The target is a Bacteroidales protein annotated as a zinc metalloproteinase/disintegrin, and the sequence used may be just one domain of it.

Target sequence: MNRFGIELGRLMENQLSDILFSEHSNREHIHLYRADNYWVAFERSAFHLCHIYAKSVINAMKVFRVSLPIVVASVEDREMPFAVGGMECVKRTFAERIYKTGKPVNGKSFKEWHYQNTIVFQDAGYRRS

The binding site spans a helix near the target's N terminus, neighboring strands and a loop, and a helix near the C terminus. An 85-residue minibinder lies across it, mainly using its first two helices.

Starting binder: MVDELRIAILLWLGRESANGDPDLLESGAELAKKLTKEEIKEIIRLFRKMPPKEKKYQLDFYERIAKMFGSKNAAELAKKMRESQ

Predicted complex (target, then binder):
């Protein structure tokens, strides 16, 4: 049984809209959500995570409730000390952790990074038909 | 060696694409392009342990992707899933 897939699915089904709403205004934090033995970050949080930890795993996707593709990143729970161990933890629950980045997201850098990770969807034949 | 996030996302897309949402199928096609041989093996290993309803969702998902987007990896997955039933 793939518990990561099951718990990621539950996270996506139950919380994605709220997560993406929160990420829209996220300037200085990395929000991480637990799925089994992994911690998952979205959008601006994924941007920060990938830039502070090179072993972060990145994927992008389109979903029917979101007009633009989203970027998702993950890190194994056992790698968390290496990824965020030196950062101020401002929320710590079983299901969610929030770390402070020390400076705001650069919006232009984030938009460029987001485009590069989602460019494959620009070439798809799917448009408003 | 195995991108566990990619596999987790694909499993979710397989369940969620039952209604044929083209955005989900497009996402599946792009992720399937990136699958390695080891990741294909892992997806089949997980498929064998799935309940019958989820097996149907996963098989239908990869058949649709293979048909709509010409994905070689999706076609291989659909074939292996059919053979494992």
């Amino acid at each position: 049984m793939n518990r990561f897939g099951i718990e990621l699915g539950r996270l996506m089904e139950n919380q994605l809209s709220d997560i993406l709403f929160s990420e829209h205004s996220n300037r200085e934090h990395i929000h991480l959500y637990r799925a089994d033995n992994y911690w998952v970050a979205f959008e601006r949080s994924a941007f920060h995570l990938c830039h502070i930890y090179a072993k972060s795993v990145i994927n992008a996707m389109k979903v029917f409730r979101v007009s633009l593709p989203i970027v998702v990143a993950s890190v194994e729970d056992r790698e968390m000390p290496f990824a965020v161990g030196g950062m101020e933890c401002v929320k710590r629950t079983f299901a969610e952790r929030i770390y402070k980045t020390g400076k705001p997201v650069n919006g232009k850098s984030f938009k460029e990074w987001h485009y590069q990770n989602t460019i494959v969807f620009q070439d798809a034949g799917y448009r408003r038909s | 060696m195995v991108d566990e996030l990619r596999i987790a996302i694909l499993l979710w897309l397989g369940r969620e694409s039952a209604n044929g949402d083209p955005d989900l199928l497009e996402s599946g096609a792009e992720l399937a392009k990136k699958l390695t041989k080891e990741e294909i093996k892992e997806i089949i290993r997980l498929f064998r342990k799935m309940p019958p309803k989820e097996k149907k969702y996963q098989l239908d998902f990869y058949e649709r992707i293979a048909k709509m987007f010409g994905s070689k990896n999706a076609a291989e997955l659909a074939k292996k899933m059919r053979e494992s039933q």

All structures and outcomes here are computed, and none comes from an experiment. Each trial changes the parent, meaning the best design so far, and is judged against it. Substitutions always refer to the binder.

What does E16K do in the first helix? The design ranks higher. The binder's Glu16 sits against the target's Glu13, putting two negative charges together. Lys16 only grazes Glu13, so the benefit probably comes from relieving repulsion more than from a tight new pairing. The binder's Trp12 also gains a hydrogen bond to Glu13. This design becomes the parent.

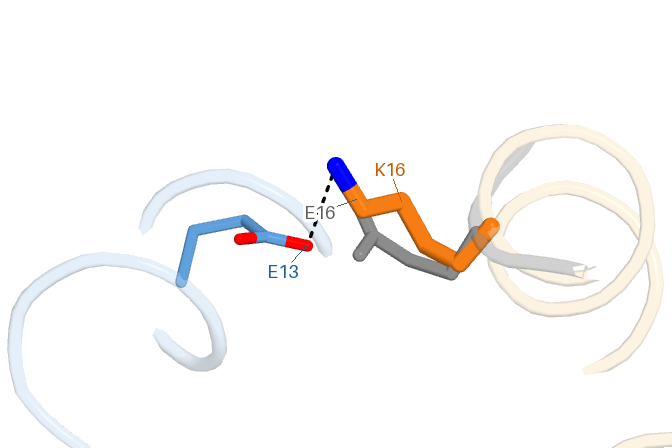
E16K beside the target's Glu13, with the old side chain gray, the new one orange and target residues blue. Each close-up shows one of several predicted models, with close polar atoms joined by dashes; only those that persist from model to model count as bonds in the text.

How does L11F/W12Y/K16L compare? It ranks about level with the parent, which is kept. The binder's Phe11 retains leucine's contact with target Asn2 and extends to Gly5 and Ile6. Tyr12 still covers the target's Gly9 and Met12 but loses tryptophan's contact with Val63 and its hydrogen bond to Glu13. Leu16, like lysine, only brushes Glu13. Gains and losses may cancel.

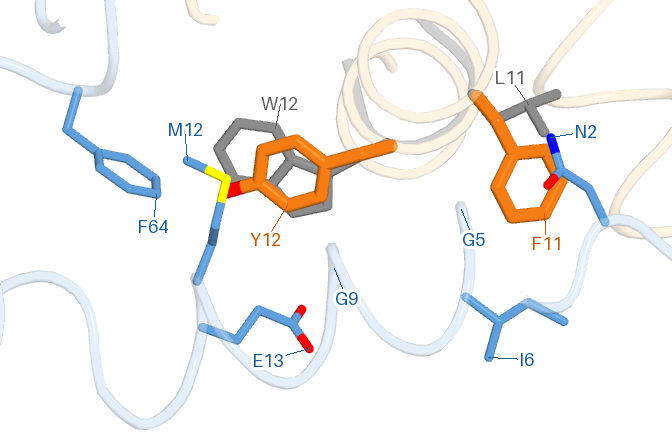
W12Y and L11F with target Asn2, Gly5, Ile6, Gly9, Met12, Glu13 and Phe64.

What follows from W12Q/R15A/M68Q? The design ranks far lower, and the binder can no longer be placed reliably. Of these binder residues, only Trp12 has steady target contacts in the parent. Glutamine cannot offer its broad ring to the target's Gly9, Met12 and Val63, making that a plausible cause, although the other substitutions could disturb the binder's fold.

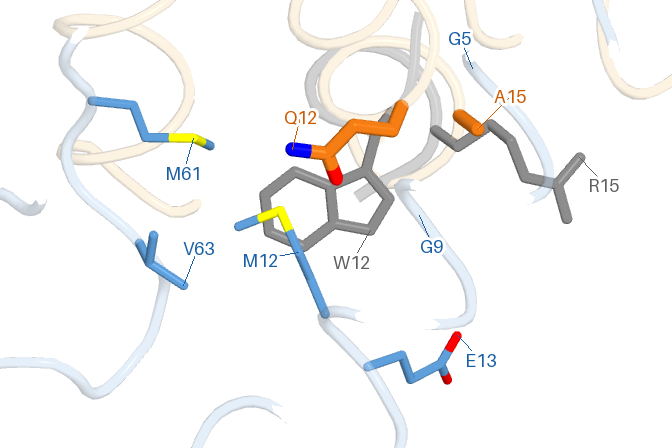
W12Q and R15A with target Gly5, Gly9, Met12, Glu13, Met61 and Val63.

What is the effect of E4R/L11M/K37P? The trio is predicted to stabilize the complex and is carried forward. The binder's Arg4 rests against the target's Phe4 and Tyr38, as glutamate did, and Met11 takes over leucine's contact with target Asn2. Position 37, in the third helix, has no lasting target contact either way. Arginine can interact favorably with aromatic rings, but the unchanged contacts do not reveal which substitution helps.

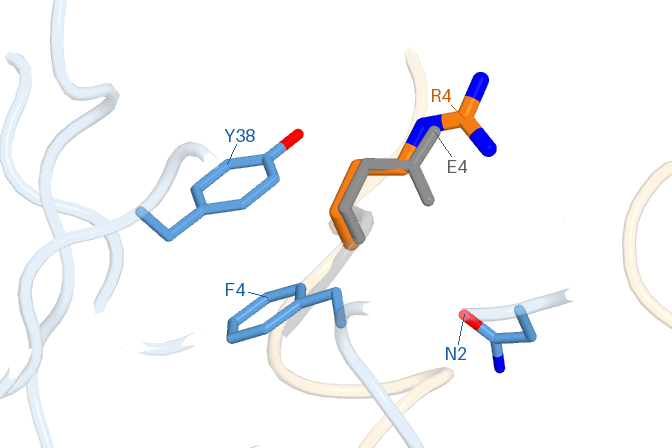
E4R with the target's Asn2, Phe4 and Tyr38.

Where does R6T/E30W/K49I rank? It falls far below the parent. The binder's Thr6 preserves arginine's hydrogen bond to target Asn59, and position 49 still only skims target Met1. In the second helix, Trp30 keeps glutamate's contacts with the target's Val120 and Phe121 and adds Ala124. A few contacts appear elsewhere, including a salt bridge from binder Glu26 to target Lys62, but binder Leu31 leaves Asn59. The bulky ring may shift this helix, though no substitution is isolated.

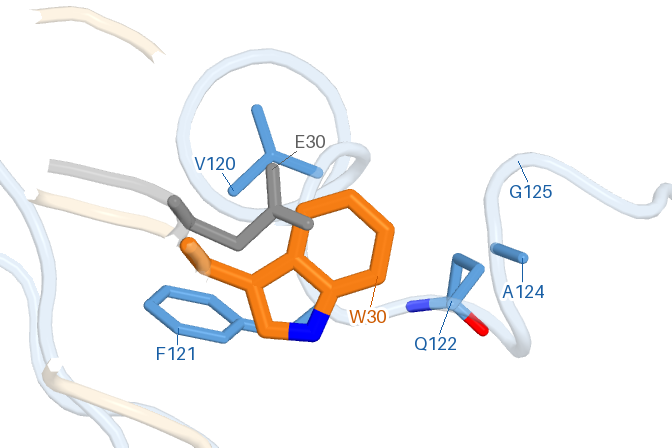
E30W with target Val120, Phe121, Gln122, Ala124 and Gly125.

How does A8Q/M11L/W12Y fare? It is predicted to destabilize the complex greatly. The binder's Ala8 fits against target Phe4, and Gln8 adds hydrogen bonds to Asn2 and the backbone of Gly5. Meanwhile, Leu11 hardly reaches Asn2, and Tyr12 loses target Val63 while still bonding to Glu13. Leucine and tyrosine have both appeared at these positions without a large penalty, so crowding by glutamine is a reasonable suspect despite its extra bonds.

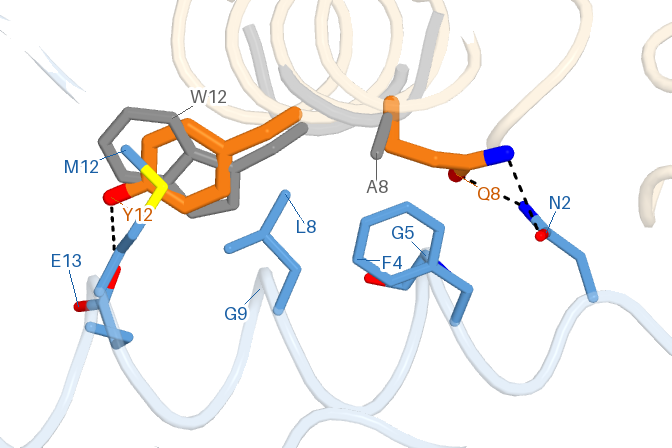
W12Y and A8Q with target Asn2, Phe4, Gly5, Leu8, Gly9, Met12 and Glu13.

What happens with E26F/S27D/F69Q? The ranking drops steeply. The binder's Phe26 lies against the target's Phe121 and Ala124, which glutamate only brushed. Asp27 touches target Lys62 but gives up serine's hydrogen bond to that residue's backbone and its contact with Phe121. Gln69 loses phenylalanine's contact with target Arg128, and binder Leu31 again leaves Asn59. Replacing the small hydroxyl with a carboxylate may unseat the second helix, and losing Phe69 could also weaken the fold.

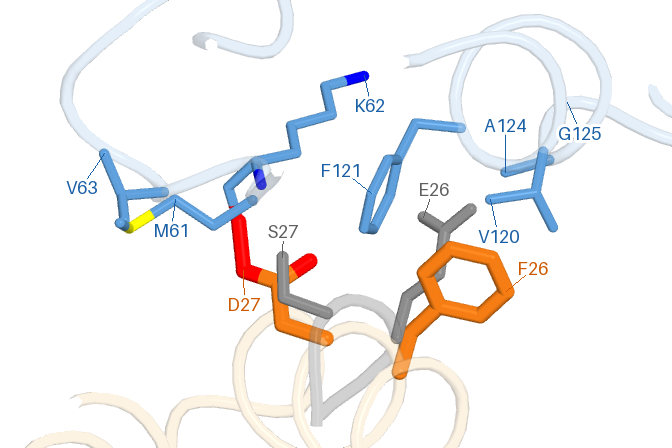
E26F and S27D with target Met61, Lys62, Val63, Val120, Phe121, Ala124 and Gly125.

What does L5M do on its own? The design ranks lower. The binder's Leu5 nestles in a largely hydrophobic pocket formed by the target's Phe4, Val57, Asn59, Val72, Ala73 and Ser74. Methionine keeps most of these neighbors but trades Val57 for Val40. Binder Arg6 also loses its hydrogen bond to Asn59, and binder Met11 leaves target Asn2. The unbranched chain seems to seat the helix less well than leucine.

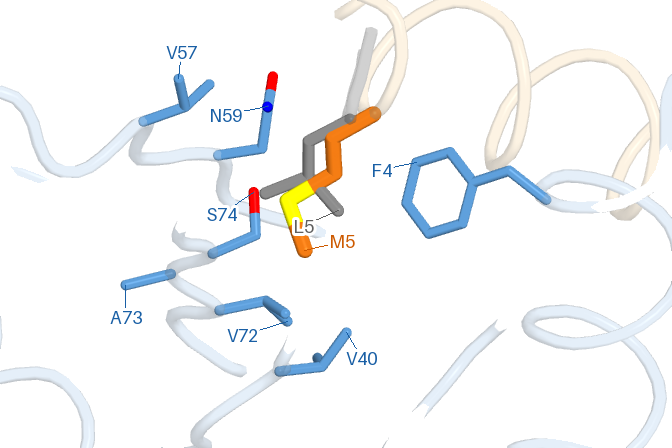
L5M among the target's Phe4, Val40, Val57, Asn59, Val72, Ala73 and Ser74.

What comes of L5A/A8G/L13F? It ranks far lower, with no dependable binding arrangement. The binder's Ala5 is too short to fill leucine's pocket, and Gly8 removes the methyl group facing target Phe4 while making the helix more flexible. Phe13 enlarges a residue that only grazed target Val63. Emptying the pocket probably matters, but the effects cannot be separated.

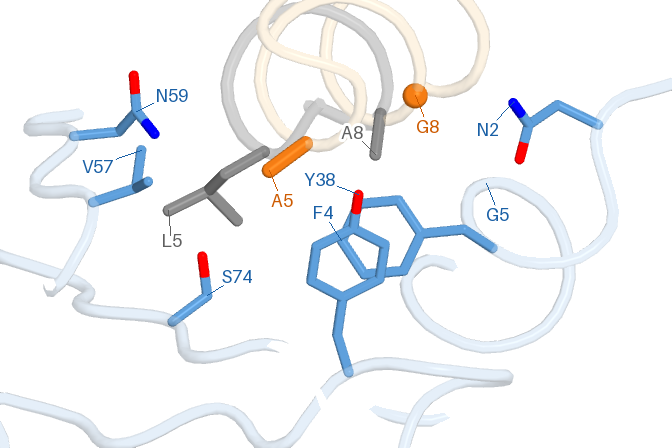
L5A and A8G with target Asn2, Phe4, Gly5, Tyr38, Val57, Asn59 and Ser74.

How does D3S/E30F/K49Y affect the complex? Strong destabilization is predicted. The binder's Asp3 touches target Val57 and hydrogen-bonds to Asn59, whereas Ser3 only brushes them. Phe30 meets the same target residues as glutamate, Val120 and Phe121, and Tyr49 loses a faint contact with target Met1. The missing hydrogen bond may contribute. This trial also shares changes at positions 30 and 49 with R6T/E30W/K49I, so either position could be sensitive.

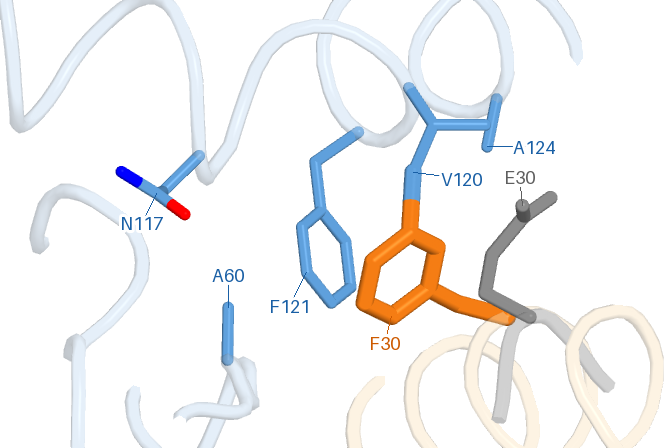
E30F with target Ala60, Asn117, Val120, Phe121 and Ala124.

What does W12M change? It ranks below the parent. Methionine at binder position 12 keeps the target's Gly9 and Met12 and reaches Leu8, but loses Val63 and cannot donate tryptophan's hydrogen bond to Glu13. Binder Lys16 also slips from Glu13 and Arg6 loses its bond to target Asn59, although Glu26 gains a salt bridge to target Lys62. Together with the level result in one tyrosine design, this suggests that the patch prefers a broad aromatic ring.

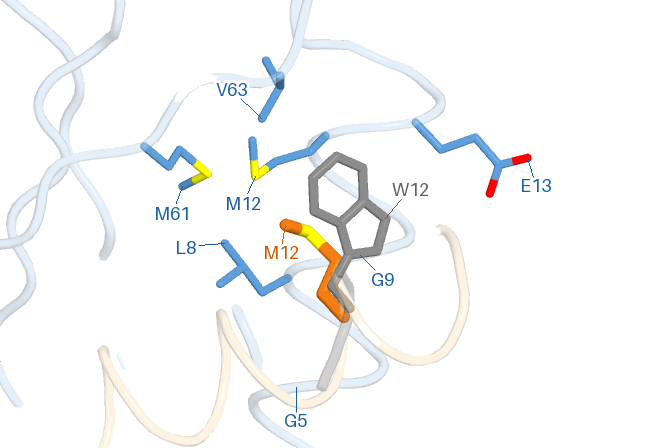
W12M with target Gly5, Leu8, Gly9, Met12, Glu13, Met61 and Val63.

What is the result of D3L/R6Y/E26A? The design ranks far lower, and its position on the target becomes uncertain. In the parent, binder Asp3 and Arg6 both hydrogen-bond to target Asn59, while Glu26 lies loosely near the target's Lys62, Phe121 and Ala124. Replacing both Asn59 partners may undo the polar contacts beside the leucine pocket, though alanine also removes a negative charge near Lys62.

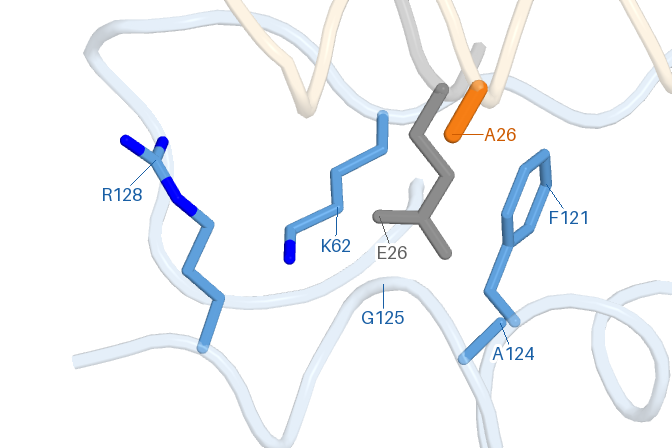
E26A with target Lys62, Phe121, Ala124, Gly125 and Arg128.

Where does L5Y leave the design? It ranks far below the parent, and no trustworthy placement emerges. This substitution alone is responsible. Tyrosine's rigid ring and hydroxyl are probably too large for the space that binder Leu5 fills between the target's Phe4 and the strands bearing Val57 and Val72.

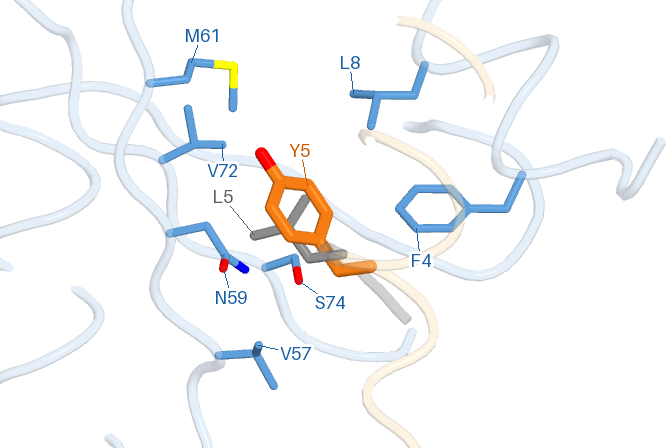
L5Y with target Phe4, Leu8, Val57, Asn59, Met61, Val72 and Ser74.

How does D23E/L24A/I44E perform? It ranks higher and becomes the parent. The binder's Asp23 forms a salt bridge with target Arg65, whereas the longer Glu23 pairs with Lys62 and lies along Val63 and Phe64. Ala24 gives up leucine's contact with Val63, and position 44 makes no steady target contact in either form. Binder Trp12, Pro22 and Glu26 gain contacts with target Met61, Phe64 and Lys62, respectively. A longer acid beside a smaller neighbor may let this region settle closer, but the credit belongs to the set.

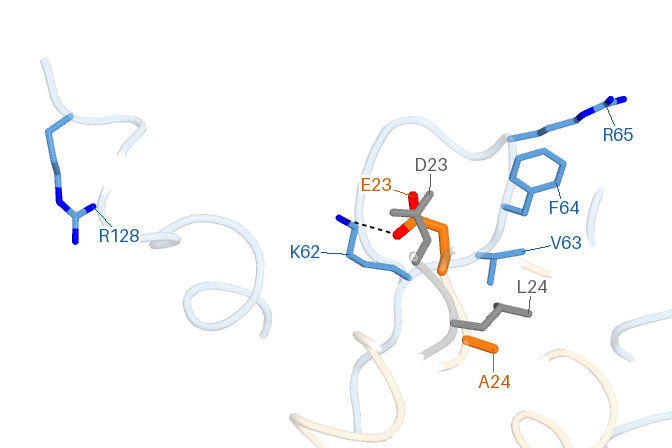
D23E and L24A with target Lys62, Val63, Phe64, Arg65 and Arg128.

What does R4L do? It is predicted to destabilize the complex. Both side chains at binder position 4 touch the target's Phe4 and Tyr38, so the contacts alone do not explain the difference. Arginine's reach and flat, positively charged end may suit these rings better than a short hydrocarbon does.

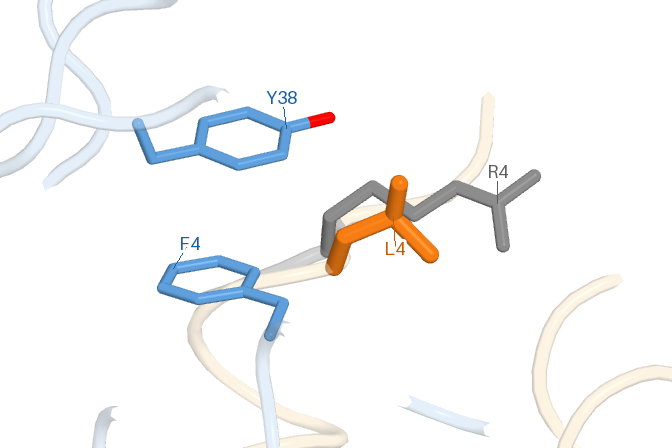
R4L beside the target's Phe4 and Tyr38.

How does L5N compare with the parent? Its ranking is far lower. The binder's Asn5 keeps the target's Val57 and Ser74, even hydrogen-bonding to the serine, but loses Phe4, Asn59, Val72 and Ala73. Binder Met11 also leaves target Gly5, while Asp3 gains Val57. Asparagine is close to leucine in shape, which suggests that a hydrogen bond cannot repay the lost hydrophobic contact.

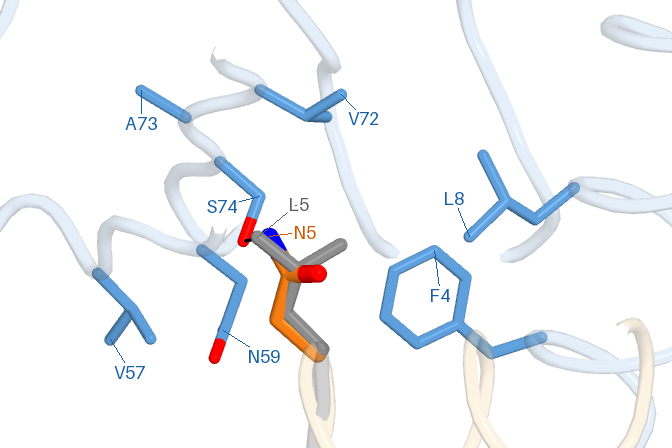
L5N with target Phe4, Leu8, Val57, Asn59, Val72, Ala73 and Ser74.

What happens under L5I/E23R/E30D? The design ranks far lower and has no reliably predicted position on the target. The binder's Ile5 branches closer to the backbone than leucine and may fit the pocket poorly. Arg23 replaces the acidic partner of target Lys62 with a like charge, and Asp30 shortens the side chain that reaches the target's Val120 and Phe121. Any of these could contribute.

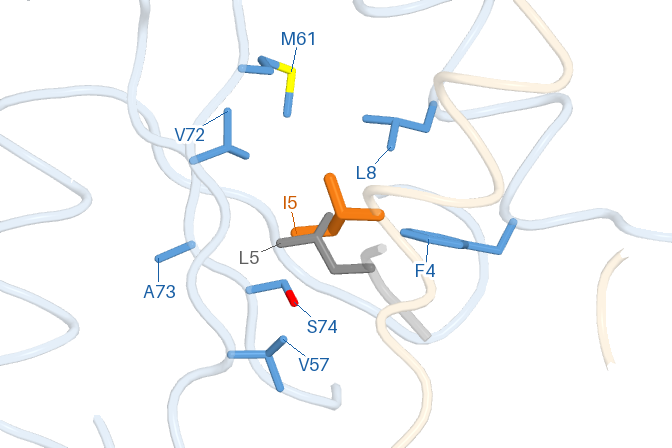
L5I with target Phe4, Leu8, Val57, Met61, Val72, Ala73 and Ser74.

The best design overall combines E16K, E4R/L11M/K37P and D23E/L24A/I44E. It ranks far above the starting binder, and its interface is predicted with confidence.

Final binder: MVDRLRIAILMWLGRKSANGDPEALESGAELAKKLTPEEIKEIERLFRKMPPKEKKYQLDFYERIAKMFGSKNAAELAKKMRESQ

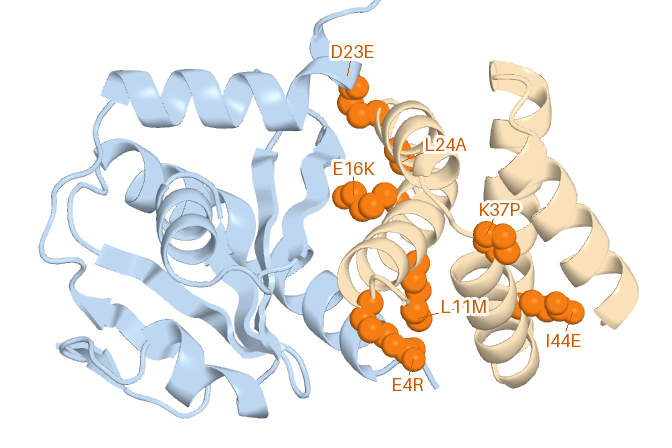
The final complex, with the target pale blue, the binder pale orange and side chains that differ from the start shown as orange spheres.

The predictions favor a binder anchored by its first helix. Position 5 calls for leucine in the pocket between the target's Phe4 and its strands, where a more flexible, larger or polar side chain each ranks lower. Tryptophan at position 12 covers the target's Gly9, Met12, Met61 and Val63 and hydrogen-bonds to Glu13. Lysine at position 16 is preferred to an acid beside that glutamate, and forms a salt bridge with it in the final model. Arginine at position 4 is preferred to leucine against the target's Phe4 and Tyr38.

On the less direct evidence of combined substitutions, the predictions also favor a small alanine at binder position 8 and hydrogen-bonding partners for target Asn59 at positions 3 and 6. In the second helix, they favor glutamates at 23 and 26 toward target Lys62, serine at 27 for that residue's backbone, and glutamate at 30 against the target's Val120 and Phe121. The changes to avoid are reshaping the leucine anchor, removing the ring at position 12 and placing like charges face to face. Aromatic residues at positions 26 and 30 also warrant caution, since they appear only in designs that rank far lower, even when they add contacts.